Antibody substitutions against a Streptomyces winged-helix protein

The target is a Ribonuclease R winged-helix domain-containing protein from Streptomyces.

Target sequence, whose residues carry no prefix: MRVVPDRVEGMGLQALTSEYRRIMEIVAGADGPVTAKDVALALGRETTPAKIEPVRGRLRKLSDRGWLVRTVSGRYRPR

Starting antibody Fv, numbered sequentially along its heavy (H:) and light (L:) chains: VH: QVELVQSGAEVKKPGESLKISCKGSGYDFSQYYLGWVRQAPGKGLEWMGIILPAIGSTRYSPSFQGQVTISADKSISTAYLQWSSLKASDTAMYYCATSLSLLSGFEYWGQGTLVTVSS VL: DIALTQPASVSGSPGQSITISCTGTSSDIGLLNFISWYQQHPGKAPKLMIYDASKRPSGVSNRFSGSKSGNTASLTISGLQAEDEADYYCSSFDLSSGRGVFGGGTKLTVL

Structure prediction before any mutation:
């Protein structure tokens, strides 16, 4: 069973666990597309590559499943 | 103990600039959203905008976009609300408020800063 | 265009239950799932009474309860007391716009 479901019409944030909802909030509340490093900082994490990579994985999952858009420059924004 | 302490009341004339402050303590300042809320005398609460200090990102209500500037200095756990040219209609109480999540509402509030702009 | 509509005033007698409504203009259910309620006494900062539509912060009396149905959220105060006389605001954050909103406020009078 997927932790992040494919987003379908009418599906709200209740379909996401609290960590994924927090990431959606950070991206939606920003004044433009954000990087995985930006999100890691907002989550209070160290910004070493090892600490950023799990955050990047979550962002890619959200974008792959229709919750976010990944830009050509590797940033993330709401759909 | 989360605490938000705002700068003191201001009496200004139209056209003057102003920067008021909100200092947070008792929590990780950079990780919490900080919002500004206006309340004109005898009126309701108005959501003005937010900042997430960890990344410096801001969002404004359409009514306030271009009218004020929200900023933060993480090194001193302080957020600011700033006008370049005050109007009489800016007379109001201004609250800062903070929350870890915008979806959970503002749990902690400052005491308010009264700004009076008069002829 | 995000808006939350509240009645301008409500009243009740001590010991009664009263309900304050908050109606959204959007058909997006997500807006009302994350609604907050604030109490404000004259001259004081607002106080968070309900978050996430129905949850109470620590220290808030269980006389205060929140619910939602369709496009309307409700704050219910049971066992009304004189100290409940205040202004009440609903609020929500719209993820699609990245912006928050307050309702117009409701003045509660305890008769």
């Amino acid at each position: 069973m997927r932790v992040v479901p494919d987003r379908v019409e009418g599906m709200g944030l209740q379909a996401l666990t609290s960590e994924y909802r927090r990431i959606m909030e950070i991206v939606a509340g920003a004044d433009g597309p954000v990087t995985a490093k930006d999100v890691a900082l907002a989550l209070g994490r160290e910004t070493t590559p090892a600490k950023i990579e799990p955050v990047r994985g979550r962002l890619r999952k959200l974008s792959d499943r229709g919750w976010l858009v990944r830009t050509v420059s590797g940033r993330y924004r709401p759909r | 103990q989360v605490e938000l302490v705002q700068s003191g009341a201001e009496v200004k004339k139209p056209g003057e600039s102003l920067k008021i402050s909100c200092k947070g303590s008792g929590y990780d300042f950079s990780q919490y959203y900080l919002g500004w809320v206006r309340q004109a005398p005898g009126k309701g609460l108005e959501w003005m905008g937010i900042i997430l200090p960890a990344i410096g990102s801001t969002r404004y209500s359409p009514s306030f976009q271009g009218q004020v500037t929200i900023s933060a200095d993480k090194s001193i756990s302080t957020a600011y609300l700033q006008w370049s040219s005050l109007k009489a209609s800016d007379t109001a109480m201004y609250y800062c408020a903070t929350s870890l999540s915008l979806l959970s509402g503002f749990e902690y509030w400052g005491q308010g800063t009264l700004v009076t702009v008069s002829s | 265009d995000i808006a939350l509509t509240q009645p301008a005033s409500v009243s009740g007698s001590p010991g009664q239950s009263i309900t304050i409504s908050c109606t959204g203009t959007s058909s997006d259910i997500g807006l009302l799932n994350f609604i907050s309620w604030y109490q404000q006494h004259p001259g004081k900062a607002p106080k968070l009474m309900i978050y996430d539509a129905s949850k109470r912060p620590s220290g808030v009396s269980n006389r205060f309860s929140g619910s939602k149905s369709g496009n309307t959220a409700s704050l219910t105060i049971s066992g009304l007391q004189a100290e409940d006389e205040a202004d009440y605001y609903c609020s929500s954050f719209d993820l699609s716009s990245g912006r928050g909103v307050f309702g117009g406020g409701t003045k509660l009078t305890v008769l």

All structures and binding effects described here are computed predictions rather than measurements.

In which direction does L:Phe34 to Arg push predicted binding? Downward. This CDR-L1 ring rests against Leu13, and a charged side chain probably suits that hydrophobic neighbour less well, though the variant cannot be placed reliably. The starting antibody remains the best design so far.

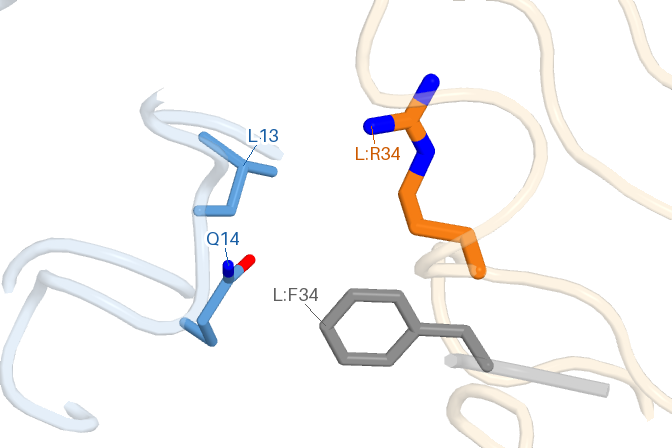
L:Phe34 to Arg beside Leu13 and Gln14, with the old side chain gray, the new one orange and target residues blue. The close-ups each come from a single predicted structure, whose polar contacts are dashed; the description keeps to bonds found in a majority of the models.

Do H:Ala54 to Trp and H:Arg59 to Leu improve or worsen binding? They are predicted to worsen it greatly. In CDR-H2, H:Ala54 grazes Leu41 and Ala42, while H:Arg59 lies against Gly29 and Ala30 and hydrogen-bonds to the Ala30 backbone. Leucine cannot make that bond and tryptophan may crowd its site, but without a dependable structure the cause stays open.

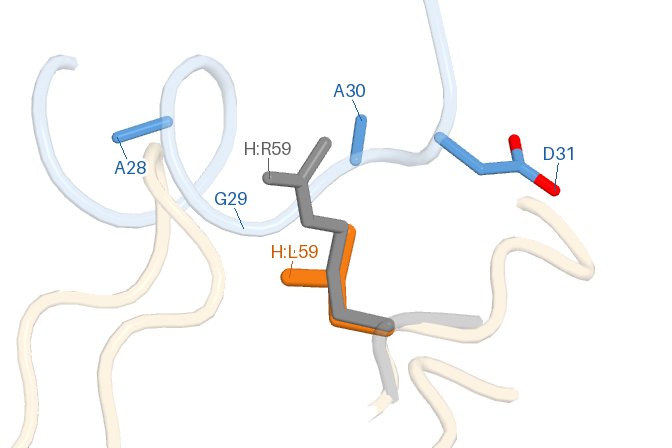
H:Arg59 to Leu, overlaid on the earlier design's pose, near Gly29 and Ala30.

Does the H:Leu102 to Ala variant hold the target as well as before? No, it is predicted to hold less well. This CDR-H3 leucine bonds to Glu25 through its backbone, which alanine could also do. That contact therefore does not explain the loss, and the variant's placement is uncertain.

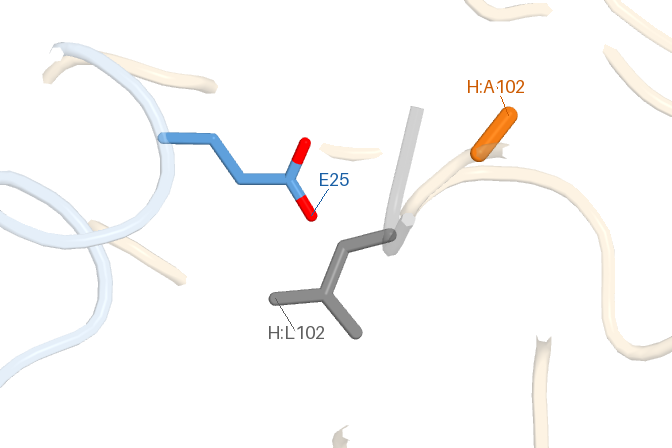
H:Leu102 to Ala, overlaid on the earlier design's pose, near Glu25.

What is the binding outcome of L:Gly30 to Asp with L:Gly98 to Arg? A predicted improvement. L:Gly30 in CDR-L1 has no lasting contact, whereas aspartate meets Gly12 and Leu13 and hydrogen-bonds to the Leu13 backbone. L:Gly98 in CDR-L3 only brushes Ala28, whereas arginine presses against Ala28 and Pro78 and bonds to the Ala30 backbone.

L:Ile29 also settles against Gly10 through Gly12, although H:Leu100 loses its backbone bond to Arg22 and L:Leu95 leaves Ala28. New bonds to exposed target backbone may explain the gain, but neither substitution can be credited alone. Both carry forward.

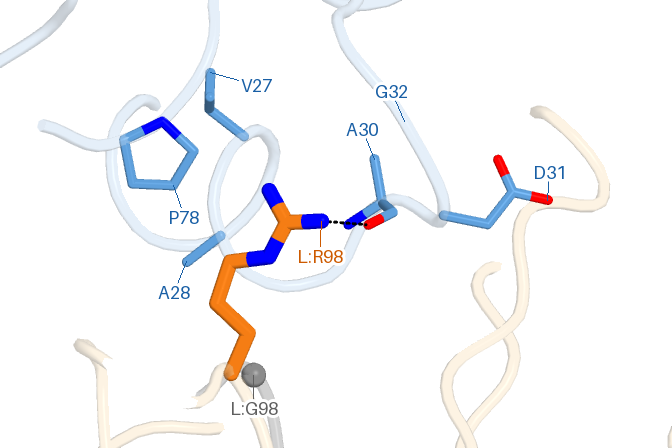
L:Gly98 to Arg near Ala28, Ala30 and Pro78.

Could H:Ile50 to Gln and H:Ser57 to His give a tighter hold? No, the predicted hold is much looser. In CDR-H2, H:Ile50 skims Gly29, while H:Ser57 sits against Ala30 and bonds to both the backbone and side chain of Asp31. Histidine may be too large to reproduce those bonds, though no trustworthy pose confirms this.

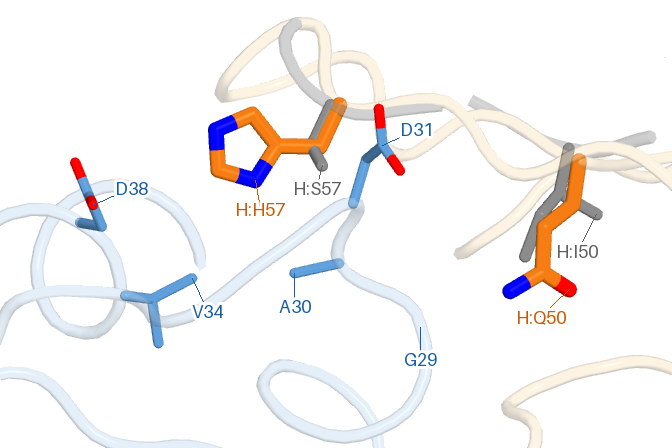
H:Ser57 to His and H:Ile50 to Gln near Gly29, Ala30 and Asp31.

In which direction do H:Tyr33 to Phe and H:Thr58 to His push predicted binding? Upward. The CDR-H1 ring stays against Gly29 but gives up its hydrogen bond to the Ile26 backbone. In CDR-H2, histidine only grazes Gly29 through Asp31, as threonine does. These local contacts do not explain the gain, which may be indirect: H:Arg59 recovers a lapsed bond to the Ala30 backbone, H:Leu102 leans on Glu25, and L:Phe34 reaches Arg21. Both substitutions are kept.

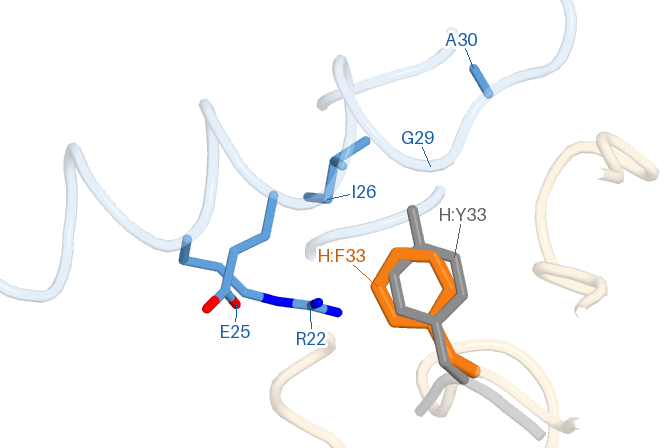
H:Tyr33 to Phe near Glu25, Ile26 and Gly29.

Does H:Gln31 to Ile improve or worsen binding? It is predicted to improve it. This CDR-H1 position keeps its backbone bond to Arg22, while its packing shifts from Leu43 and Gly44 to Ala42. A branched hydrocarbon plausibly suits that nonpolar helix surface better than an amide does. Isoleucine joins the best design so far.

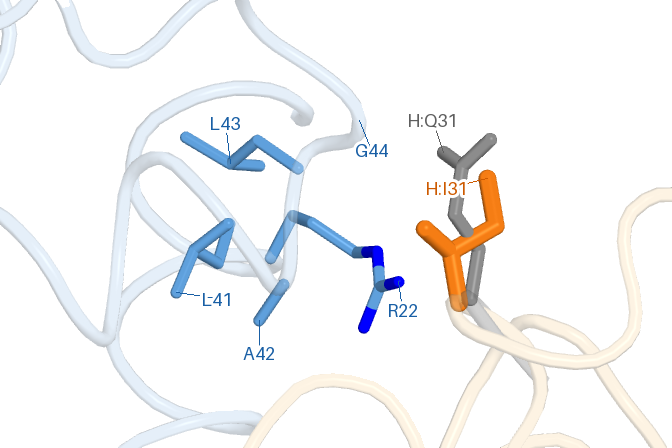
H:Gln31 to Ile near Arg22, Ala42, Leu43 and Gly44.

Does the design with H:Ile55 to Asn and H:Leu102 to His hold on as well as before? No, its predicted hold is far weaker. H:Ile55 in CDR-H2 lies against Asp38 and Leu41, and H:Leu102 against Glu25 and Ala28. More polar replacements may fit these helix surfaces poorly, but the modelled complex is too uncertain to tell.

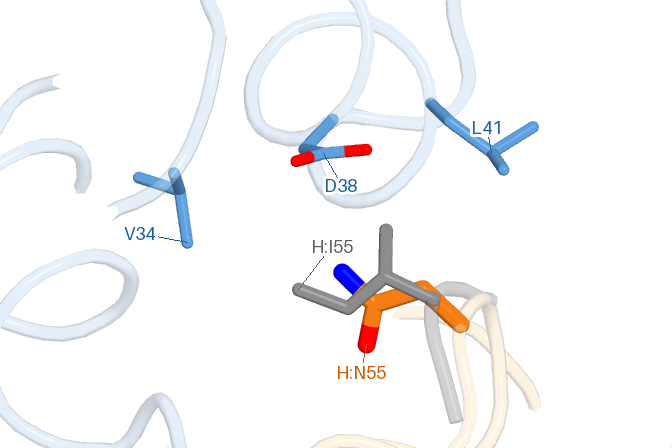
H:Ile55 to Asn near Val34, Asp38 and Leu41.

What is the binding outcome of H:Ile31 to Ser? A predicted reduction. The backbone bond to Arg22 survives, but the Ala42 contact disappears and H:Leu102 leaves Ala28. Serine is probably too small and polar to replace isoleucine's packing.

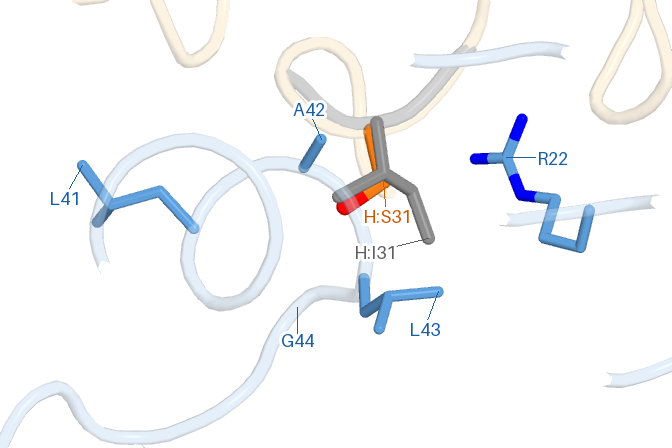
H:Ile31 to Ser near Arg22 and Ala42.

Could H:Ile31 to Leu and H:Ser57 to Pro tighten the hold? No, they are predicted to loosen it sharply. Leucine keeps isoleucine's contacts and adds Gly44, but proline leaves Ala30 and makes neither bond to Asp31. H:Arg59 loses its Ala30 bond, and CDR-H3 loses packing against Arg22 and Ala28, though L:Arg98 gains some on Ala28. The contacts suggest proline is the costlier change.

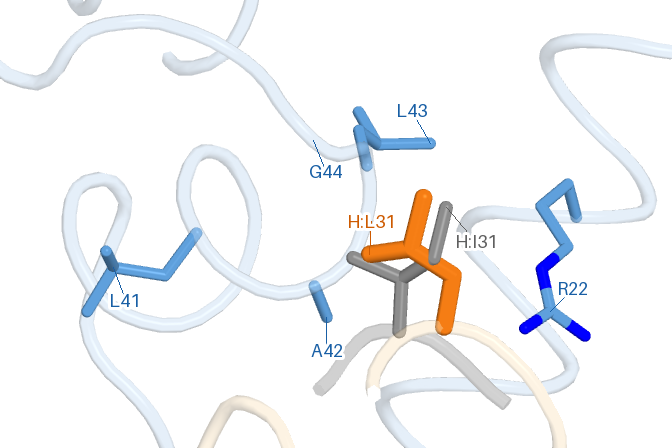
H:Ile31 to Leu near Arg22, Ala42 and Gly44.

In which direction does H:Arg59 to Ser push predicted binding? Steeply downward. Serine hardly reaches Gly29 and loses Ala30 altogether. H:Ser57 also loses its Asp31 bonds and H:Leu102 leaves Ala28, while H:Phe33 and L:Leu95 gain some packing. Arginine's long, hydrogen-bonding side chain appears to anchor CDR-H2 on this target loop.

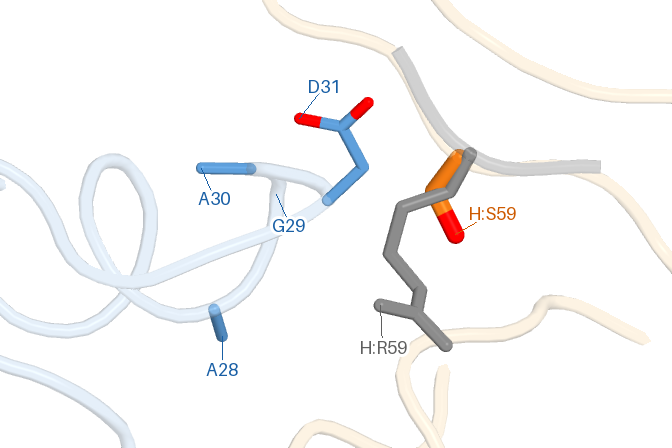
H:Arg59 to Ser near Gly29, Ala30 and Asp31.

Do H:Ile31 to Leu and L:Asn33 to Phe improve or worsen binding? They worsen it in the prediction. Leucine again keeps the old contacts and adds Gly44. In CDR-L1, phenylalanine still touches Gln14 but lacks asparagine's hydrogen bond to it, and L:Phe34 leaves Gln14. The missing bond is a plausible cause, though leucine may contribute.

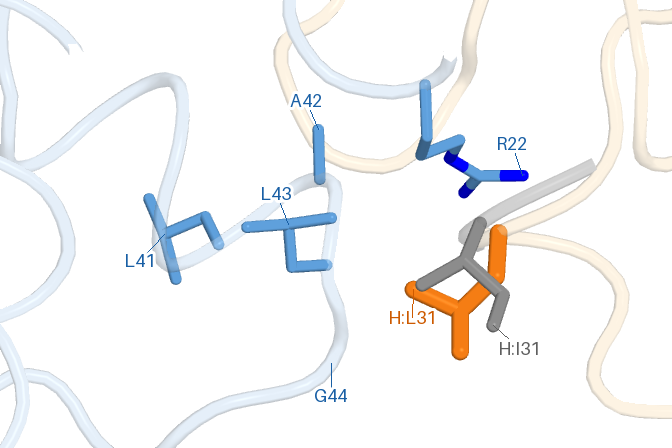
H:Ile31 to Leu beside Arg22 and Leu41 through Gly44.

Does the design with H:Ile31 to Leu and H:Arg59 to Met hold on as well? No, it is expected to hold less well. Leucine behaves as before, while methionine retains Gly29 but neither touches nor bonds to Ala30. H:Ser57 trades its Asp31 bonds for one to the Gly29 backbone, and H:Ile55 leaves Leu41. Length without arginine's polar tip seems insufficient.

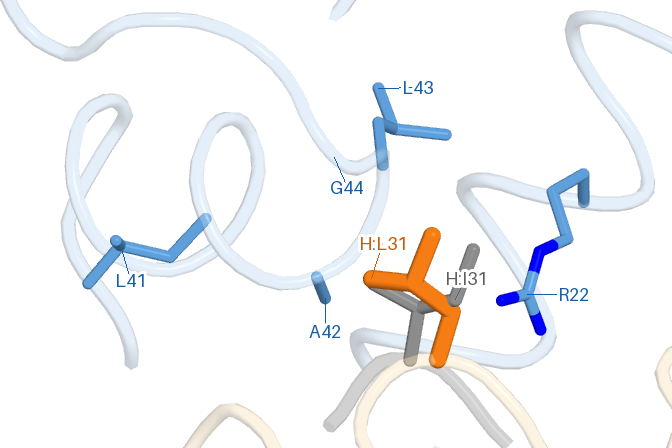
H:Ile31 to Leu near Arg22, Leu41 and Ala42.

What is the binding outcome of H:Leu52 to Trp with L:Phe34 to Thr? A large predicted reduction. In CDR-H2, tryptophan keeps Ile26 but exchanges Ala42 for Gly29, and H:Arg59 loses its Ala30 bond. Threonine only brushes Arg21, where phenylalanine covers Leu13, Gln14 and Arg21. A new salt bridge from L:Asp52 and a hydrogen bond from H:Ser104, both to Arg21, apparently cannot compensate.

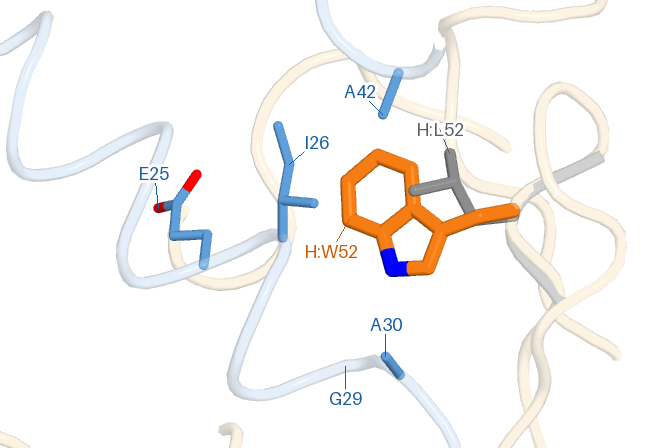
H:Leu52 to Trp near Ile26, Gly29 and Ala42.

Could L:Asp30 to Met and L:Asn33 to His give a tighter hold? No, the computed hold is looser. Methionine lies against Met11 and Gly12 but loses aspartate's packing and backbone bond at Leu13. Histidine touches Gln14 without asparagine's hydrogen bond. Contact alone seems a poor substitute for these CDR-L1 bonds.

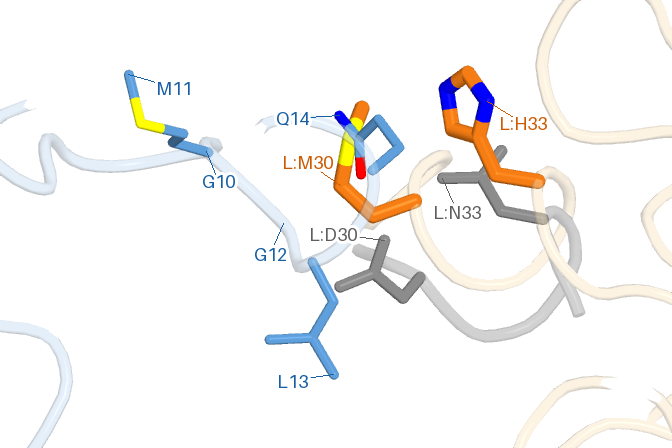
L:Asp30 to Met and L:Asn33 to His beside Gly10 through Gln14.

In which direction do H:Ile50 to Thr and H:Leu102 to His push predicted binding? Downward. Threonine loses the faint Gly29 contact, and histidine replaces leucine's packing against Glu25 and Ala28 with a bond from its backbone to Glu25. H:Arg59 also lets go of Ala30, and H:Leu103 loses its backbone bond to Glu25. Leucine's shape may help seat CDR-H3, consistent with the loss for alanine.

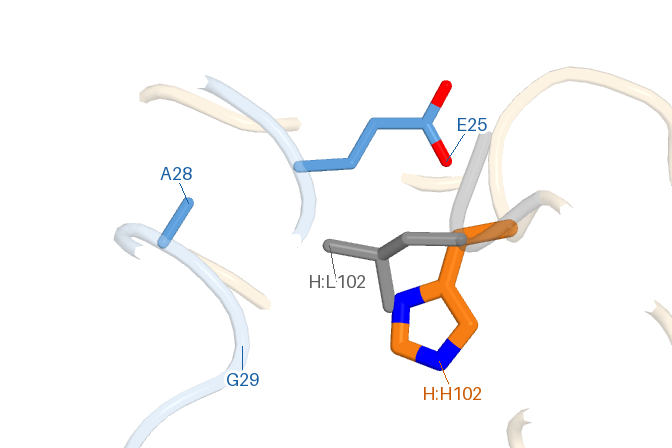
H:Leu102 to His near Glu25, Ala28 and Gly29.

Do H:Ser57 to Leu and L:Leu95 to Trp improve or worsen binding? They are predicted to worsen it. Tryptophan in CDR-L3 keeps Leu13 and adds Met24 and Ala28, while H:Leu57 keeps Ala30 but loses the Asp31 bonds. L:Phe34 leaves Arg21, and L:Arg98 loses a bond to the Val27 backbone. These losses probably outweigh the added packing.

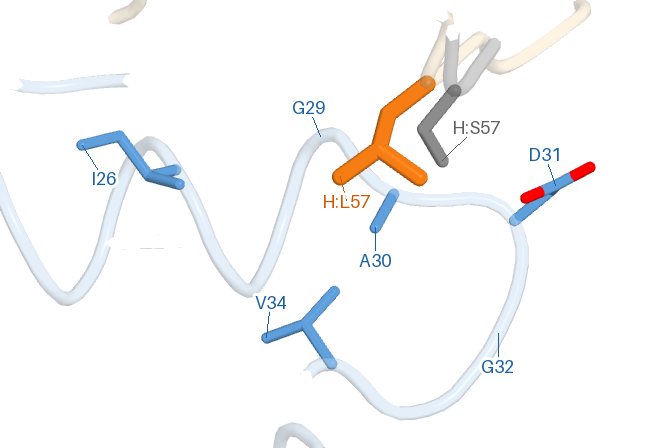
H:Ser57 to Leu near Ala30 and Asp31.

Does the H:Ser101 to Tyr variant hold the target as well as before? Yes, about as well in the prediction. This CDR-H3 position trades a hydrogen bond to Glu25 for packing against Arg22 and Glu25, while H:Ser104 and L:Asp52 gain polar contacts with Arg21. The changes seem to balance, and serine stays.

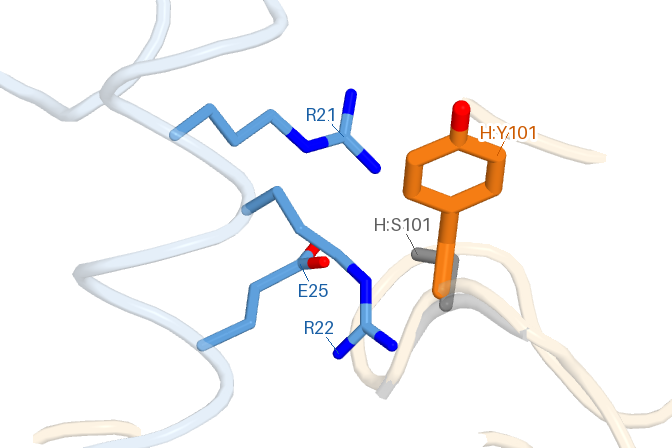
H:Ser101 to Tyr near Arg21, Arg22 and Glu25.

Which design is best overall? It combines H:Gln31 to Ile, H:Tyr33 to Phe, H:Thr58 to His, L:Gly30 to Asp and L:Gly98 to Arg. It is predicted to bind far better than the starting antibody, with a confidently modelled interface.

Its sequence: VH: QVELVQSGAEVKKPGESLKISCKGSGYDFSIYFLGWVRQAPGKGLEWMGIILPAIGSHRYSPSFQGQVTISADKSISTAYLQWSSLKASDTAMYYCATSLSLLSGFEYWGQGTLVTVSS VL: DIALTQPASVSGSPGQSITISCTGTSSDIDLLNFISWYQQHPGKAPKLMIYDASKRPSGVSNRFSGSKSGNTASLTISGLQAEDEADYYCSSFDLSSRRGVFGGGTKLTVL

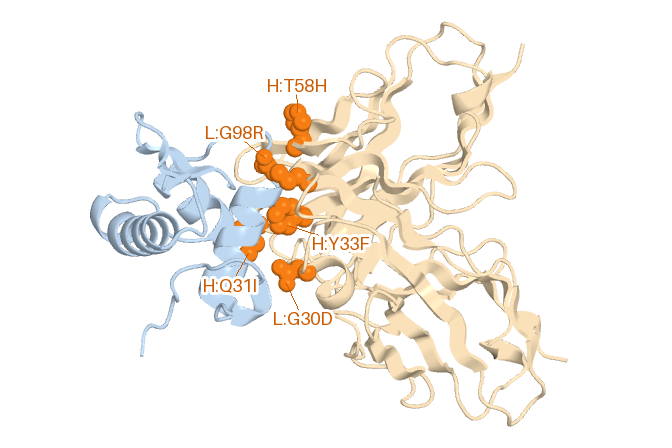
The final complex, with the target pale blue, the binder pale orange and side chains that differ from the start as orange spheres.

What does this target want from a binder? The predictions favor hydrogen bonds to the helix end and loop from Val27 to Asp31, supplied by long arginines at H:59 and L:98 and a small serine at H:57. Around Leu13 and Gln14, they favor polar L:Asp30 and L:Asn33 beside aromatic L:Phe34. Against the other helix surfaces, they favor branched hydrophobic side chains: H:Ile31, H:Leu52, H:Ile55 and H:Leu102.

Single substitutions support the choices at H:31, H:59, H:102 and L:34, and suggest that H:101 accepts serine or tyrosine. The rest is inferred from pairs. The predictions argue against shortening H:Arg59, shrinking the hydrophobic anchors or making them polar, and trading the hydrogen bonds at H:57, L:30 or L:33 for bulk.